The target is 7,8-dihydroneopterin aldolase from Armatimonadota: MAIVFVKGLRAFGRHGVTEQERVAGCDLVVDLELLTPDESASTDEIEHTADYGVAARIAQEVIEGTSAATVEWLAGEIGRRVLSQMPQVQQATVSVAKPTPPLPYDLDCVGATVRTAR

The starting binder is a nanobody (VHH): DVQLVESGGGLVQPGGSLRLSCAASGRTIDDLGMGWFRQAPGKAREFVVAIGFGGFTRDAVSLEGRFTISRDNAKNTVYLQINSLRPEDTAVYYCASRDFGKRGPYDDEDNYEYWGQGTLVTVSS

Folding the sequences together gives this model.
Amino acid sequence: MAIVFVKGLRAFGRHGVTEQERVAGCDLVVDLELLTPDESASTDEIEHTADYGVAARIAQEVIEGTSAATVEWLAGEIGRRVLSQMPQVQQATVSVAKPTPPLPYDLDCVGATVRTAR
Amino acid sequence: DVQLVESGGGLVQPGGSLRLSCAASGRTIDDLGMGWFRQAPGKAREFVVAIGFGGFTRDAVSLEGRFTISRDNAKNTVYLQINSLRPEDTAVYYCASRDFGKRGPYDDEDNYEYWGQGTLVTVSS
């Protein structure tokens, strides 16, 4: 099994618990790790490897095309769509982070990681 | 480089249904995000519904699921099905497209590059 990844995908979407947060929108950072068959790593053929470009597009579409209350739901939805649209992927580990969280703490980001498997 | 032509508008009675069409030319719609917007007299244009990558759709929550978008790639056409029509649905309806590389939320009209001329839907009061 091999892991194909996307790191640091930035997207803006209308997410948050309150309507005011959703109207204002937020910047999010997405990381993806896709578990794929060893055959993809051994054949050097595009048809047999996970297309990280497709996975990145899916993540971007979820952030831009939905309106969610929680980053947990976003991470899960990205994983579900990856597994639905990319049959070669056995497991998707998706992290969605808020780099400027509305919290009274001195921290770098908050977020959620969701693992979705077949 | 994309041209969009809406059709199917007209006068309808409350409670009725209507299907609008948006015929695209210049590019195939399978490379595009597509959306419907509407503008009632004297009001700002507002988001209705969009269809994006993978065929996933999003509608405006205030419209209570009465508006459904679909696409027919063979005809290069996008449809808007409007059910349970109300007098407040009276508006000019616009089809719009965006490249899948375009960034930003689908409900923001500023993120759409090409627009049709619009088709008028009038719901008798």

The site centres on the target's helical stretch from R57 to G65, with F12, R14 and R81 nearby. In the binder's CDR2, F53 rests on target R57, I58 and E61, F56 on target R81, and R58 on target G65. In CDR3, P105 lies against target F12 and R14, Y106 covers target E61, E64 and G65, and R103 hydrogen-bonds to target Q60. Salt bridges join binder R98 to target E64, and binder D107 and D108 to target R14. Numbering is sequential along each chain and follows no antibody scheme. All structures and binding effects described here are computed, not measured.

The first candidate carries F56V in CDR2, and predicted affinity increases. The phenylalanine leans on target R81 alone. Valine keeps that contact, adds target E61 and G65, and hydrogen-bonds to E61 through its backbone, as binder G54 now also does. In exchange, binder F53 loses target I58, and binder Y106 loses its hydrogen bond and packing with target E61. The smaller side chain may let the loop settle closer to the helix. F56V is carried forward.

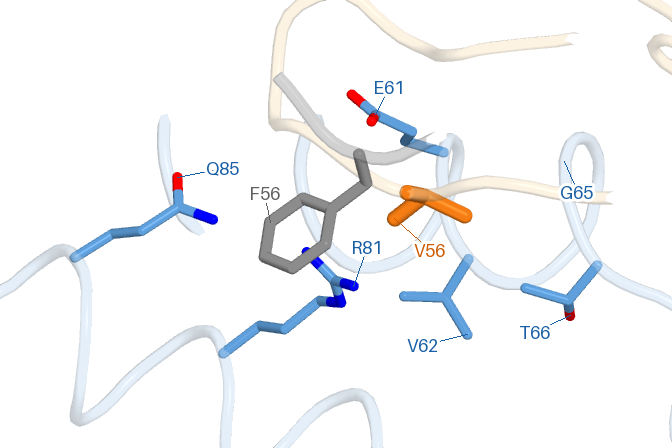
F56V, with the old side chain gray, the new one orange and target residues, including E61, G65 and R81, blue. Throughout, dashed lines are the polar contacts of just the one model drawn; the text follows the consensus of the predictions, so the two can differ.

G52R, in CDR2, is predicted to be strongly deleterious relative to the best design so far. The glycine only grazes target E61, and with arginine the binder cannot be placed reliably. Although the target offers acidic partners nearby, there is probably too little room for a long side chain. G52 stays.

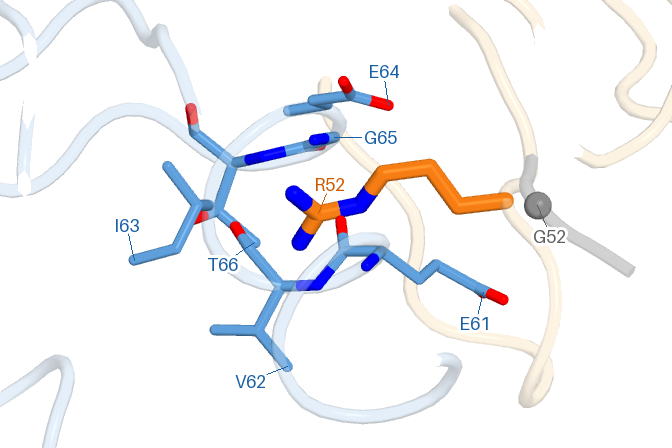
G52R laid onto the earlier design's pose, beside target E61 through T66.

With Y106F in CDR3, predicted affinity increases. Phenylalanine preserves the packing on target E64 and G65 and the backbone-to-backbone hydrogen bond with E64, and it regains contact with target E61. The tyrosine no longer hydrogen-bonds to E61 once F56V is present, so removing its hydroxyl plausibly spares the cost of burying an unpaired polar group. F56V+Y106F becomes the best design so far.

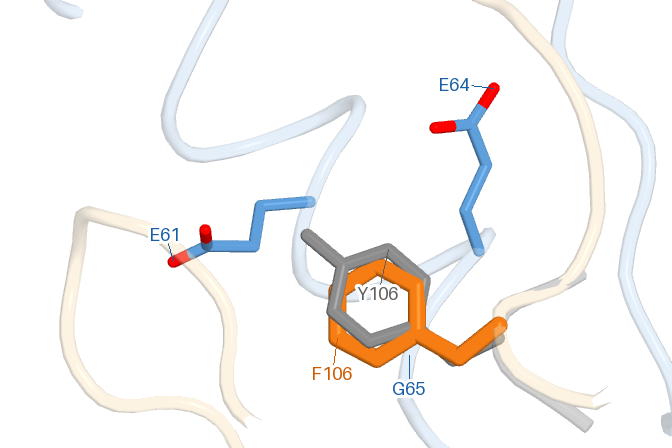
Y106F with target E61, E64 and G65.

The CDR3 mutation F100K sharply decreases predicted affinity. The phenylalanine lies against target R57, whereas the lysine candidate has no dependable modelled complex. An aromatic ring is a good partner for arginine's flat guanidinium group, and a positive charge in its place may be repelled. F100 is retained.

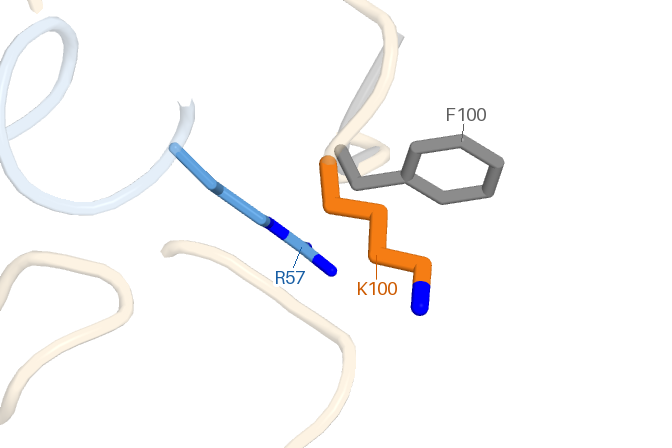
F100K superimposed on the earlier design's pose, with target R57.

G52R is tried again on the current design, and predicted affinity decreases steeply. As before, glycine's marginal contact with target E61 gives way to an uncertain binding position, so Y106F does not appear to make arginine any easier to accommodate. The mutation is discarded.

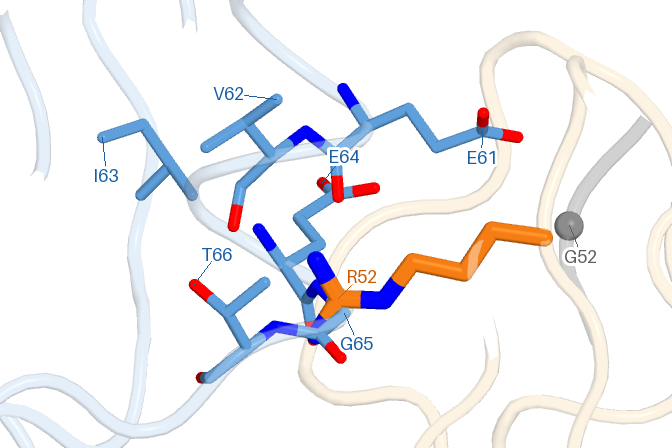
G52R overlaid on the earlier design's pose, near target E61, E64 and G65.

T57F, in CDR2, is predicted to be deleterious. Threonine scarcely reaches target G65, while phenylalanine spreads over target E61, V62, G65, T66 and R81. However, binder V56 loses its packing on target E61, G65 and R81. The ring seems to displace a well-seated neighbour, so more contact at one position need not improve the whole interface. T57 is kept.

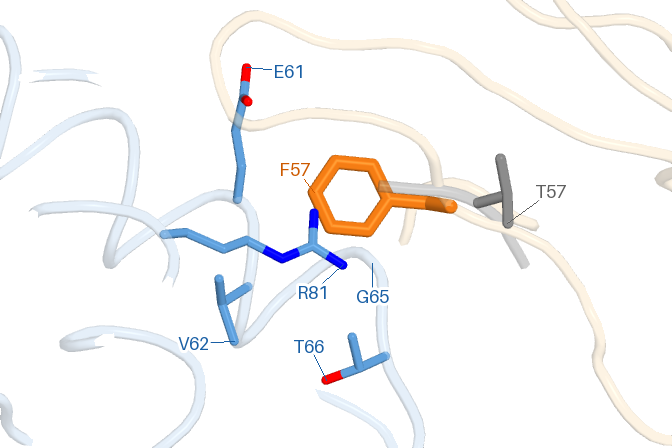
T57F with target E61, V62, G65, T66 and R81.

Introducing R103Y into CDR3 causes a large decrease in predicted affinity. In the best design so far, this arginine packs against and hydrogen-bonds to target Q60 and forms a salt bridge with target E64. Tyrosine keeps only the packing. A new salt bridge between binder D31 and target R57 apparently cannot make up for the lost polar interactions, and R103 stays.

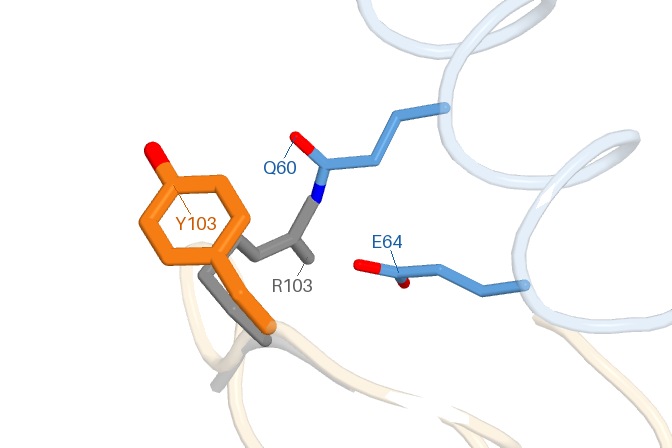
R103Y with target Q60 and E64.

The F106R candidate shows a steep decrease in predicted affinity. Phenylalanine covers target E61, E64 and G65, but with arginine no binding arrangement is modelled with confidence. Despite its glutamates, this patch may be better suited to a ring lying on the flat surface left by target G65 than to a flexible cation. The mutation is dropped.

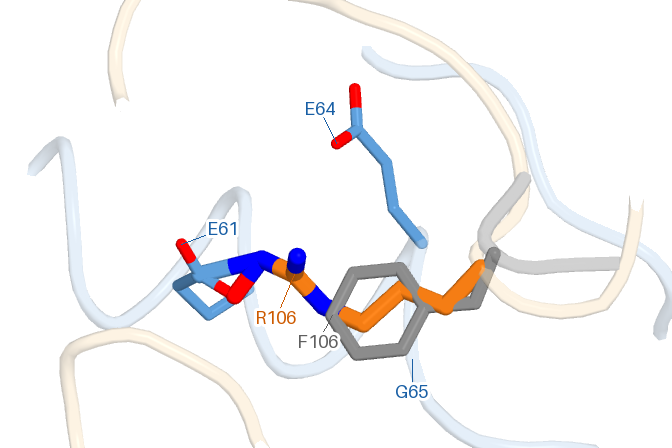
F106R with target E61, E64 and G65.

In CDR2, R58P is predicted to be highly deleterious. The arginine at this stage rests on target S67. Proline touches target G65 instead, and binder G54 gains a backbone hydrogen bond to target Q85. These contacts do not explain so large a loss, though proline's rigid backbone and missing amide hydrogen could distort the end of the loop. R58 is retained.

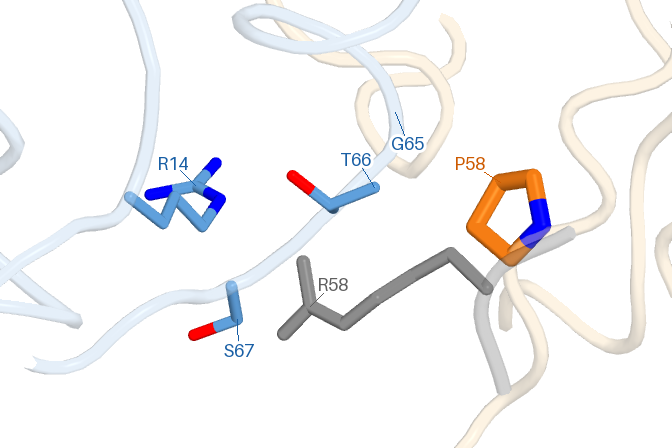
R58P with target R14, G65, T66 and S67.

With F106W, predicted affinity decreases greatly. Tryptophan makes the same contacts as phenylalanine with target E61, E64 and G65, including the backbone hydrogen bond, and binder R58 gains contact with target G65. The contacts leave the outcome unexplained. Taken with tyrosine and arginine, it suggests a preference for a compact, wholly nonpolar ring. F106 remains.

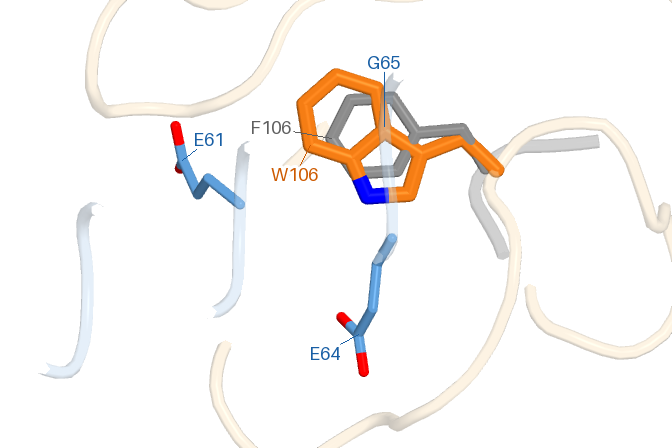
F106W with target E61, E64 and G65.

G54D, in CDR2, decreases predicted affinity. Aspartate preserves the glycine's backbone hydrogen bonds to target E61 and R81 and adds a salt bridge to target R57. It also presses against target E61, bringing like charges together. That repulsion, along with the cost of stripping water from a carboxylate, probably outweighs the salt bridge. The mutation is not kept.

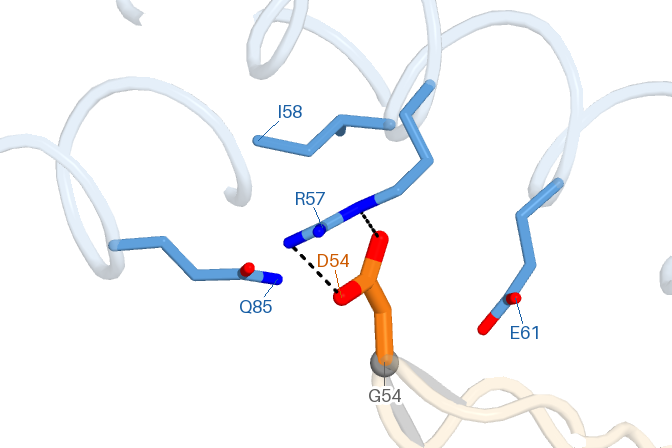
G54D with target R57, I58, E61 and Q85.

R103G is predicted to be severely deleterious. Glycine removes the side chain that engages target Q60 and E64, and the binder's placement becomes unreliable. Together with R103Y, this suggests that the position depends on arginine's reach, charge and hydrogen bonding. F56V+Y106F is still the best design so far.

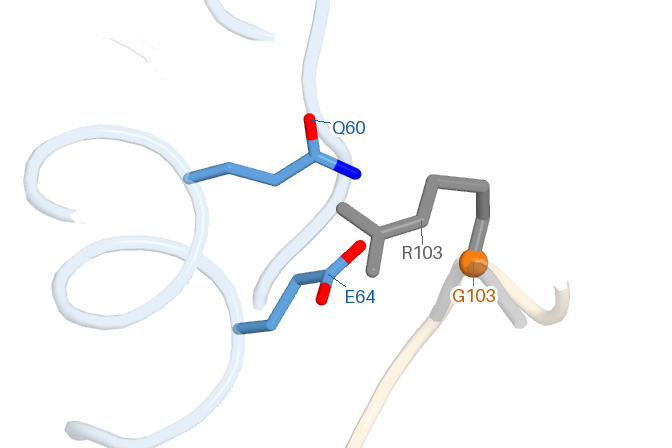
R103G laid onto the earlier design's pose, with target Q60 and E64.

The G54F mutation increases predicted affinity. Where glycine offers only backbone hydrogen bonds, phenylalanine packs against target V54, R57, I58 and E61. The backbone bond to target E61 persists, while the one to target R81 is lost, and binder F53 gives up target R57. Unlike aspartate, the ring can cover the target's valine and isoleucine without adding charge beside E61, which likely explains the gain. G54F joins F56V+Y106F.

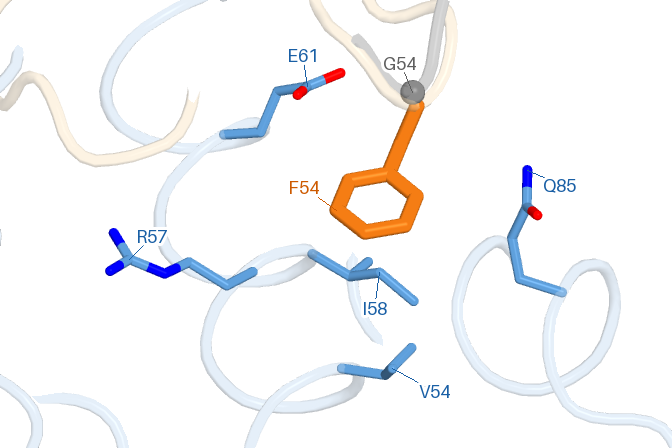
G54F with target V54, R57, I58, E61 and Q85.

D30S, in CDR1, is predicted to be neutral. Neither residue contacts the target consistently, and a new backbone hydrogen bond from binder F100 to target R57 brings no clear benefit. The mutation is not carried forward.

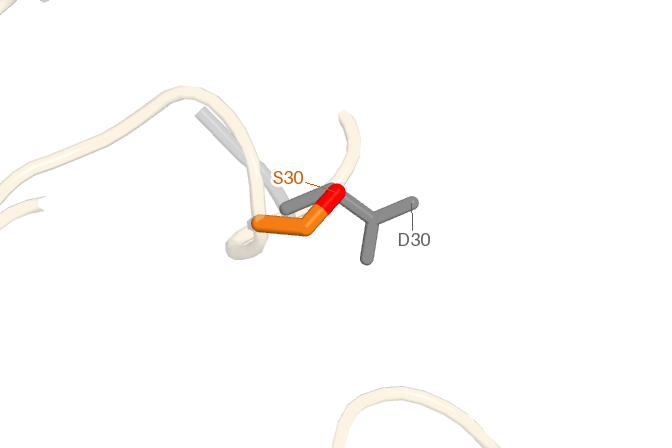
D30S, with no target residue close enough to be drawn.

G33V, also in CDR1, leaves predicted affinity essentially unchanged. Binder F53 regains its contact with target R57, but neither glycine nor valine makes a lasting target contact of its own. G33 stays.

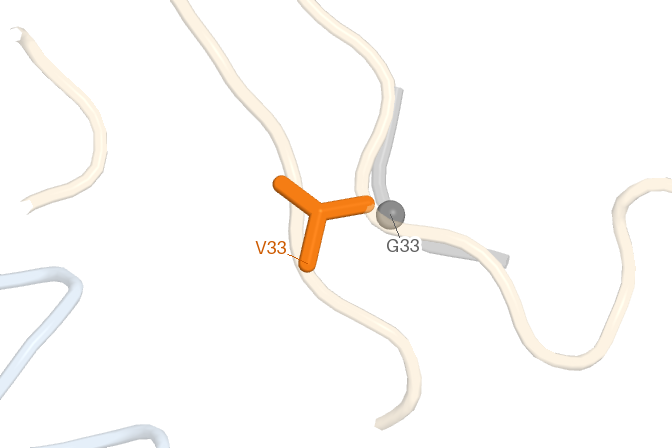
G33V, with no target residue near enough to appear.

The best design overall is G54F+F56V+Y106F, which has a confidently modelled interface and much higher predicted affinity than the starting binder: DVQLVESGGGLVQPGGSLRLSCAASGRTIDDLGMGWFRQAPGKAREFVVAIGFFGVTRDAVSLEGRFTISRDNAKNTVYLQINSLRPEDTAVYYCASRDFGKRGPFDDEDNYEYWGQGTLVTVSS

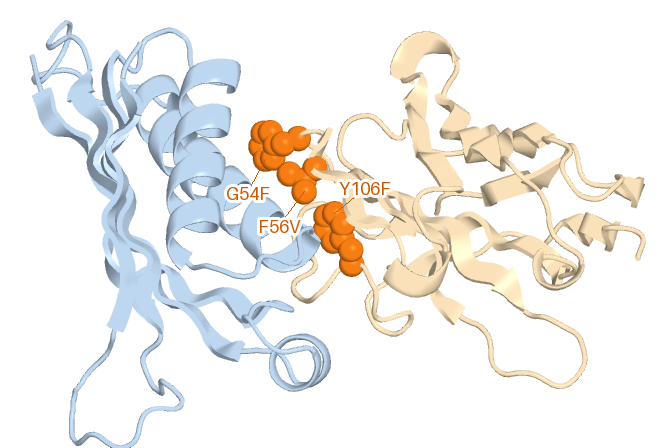
The final complex, with the target pale blue, the binder pale orange and the side chains changed by G54F+F56V+Y106F as orange spheres.

The predictions favor a binder that covers the target helix with nonpolar side chains of fitting size, while its backbone hydrogen-bonds to target E61 from positions 53 to 56 and to target E64 from positions 104 and 106. The preferred residues are phenylalanine at 54, over target V54 and I58, a compact valine at 56, against target V62, G65 and R81, and phenylalanine at 106, over target E61, E64 and G65. The predictions also favor keeping an aromatic ring at 100 against target R57, and arginine at 103 to hydrogen-bond with target Q60. Binder R98 pairs with target E64, and binder P105 and D107 engage target R14, although no candidate tests these positions.

Charges that merely look complementary are disfavored, as with arginine at binder positions 52 and 106 or aspartate at 54. So are lysine at 100, tyrosine or glycine at 103, proline at 58, tryptophan at 106, and a ring at 57 that competes with binder V56. The CDR1 mutations tried, which make no steady contact with the target, offer no predicted gain.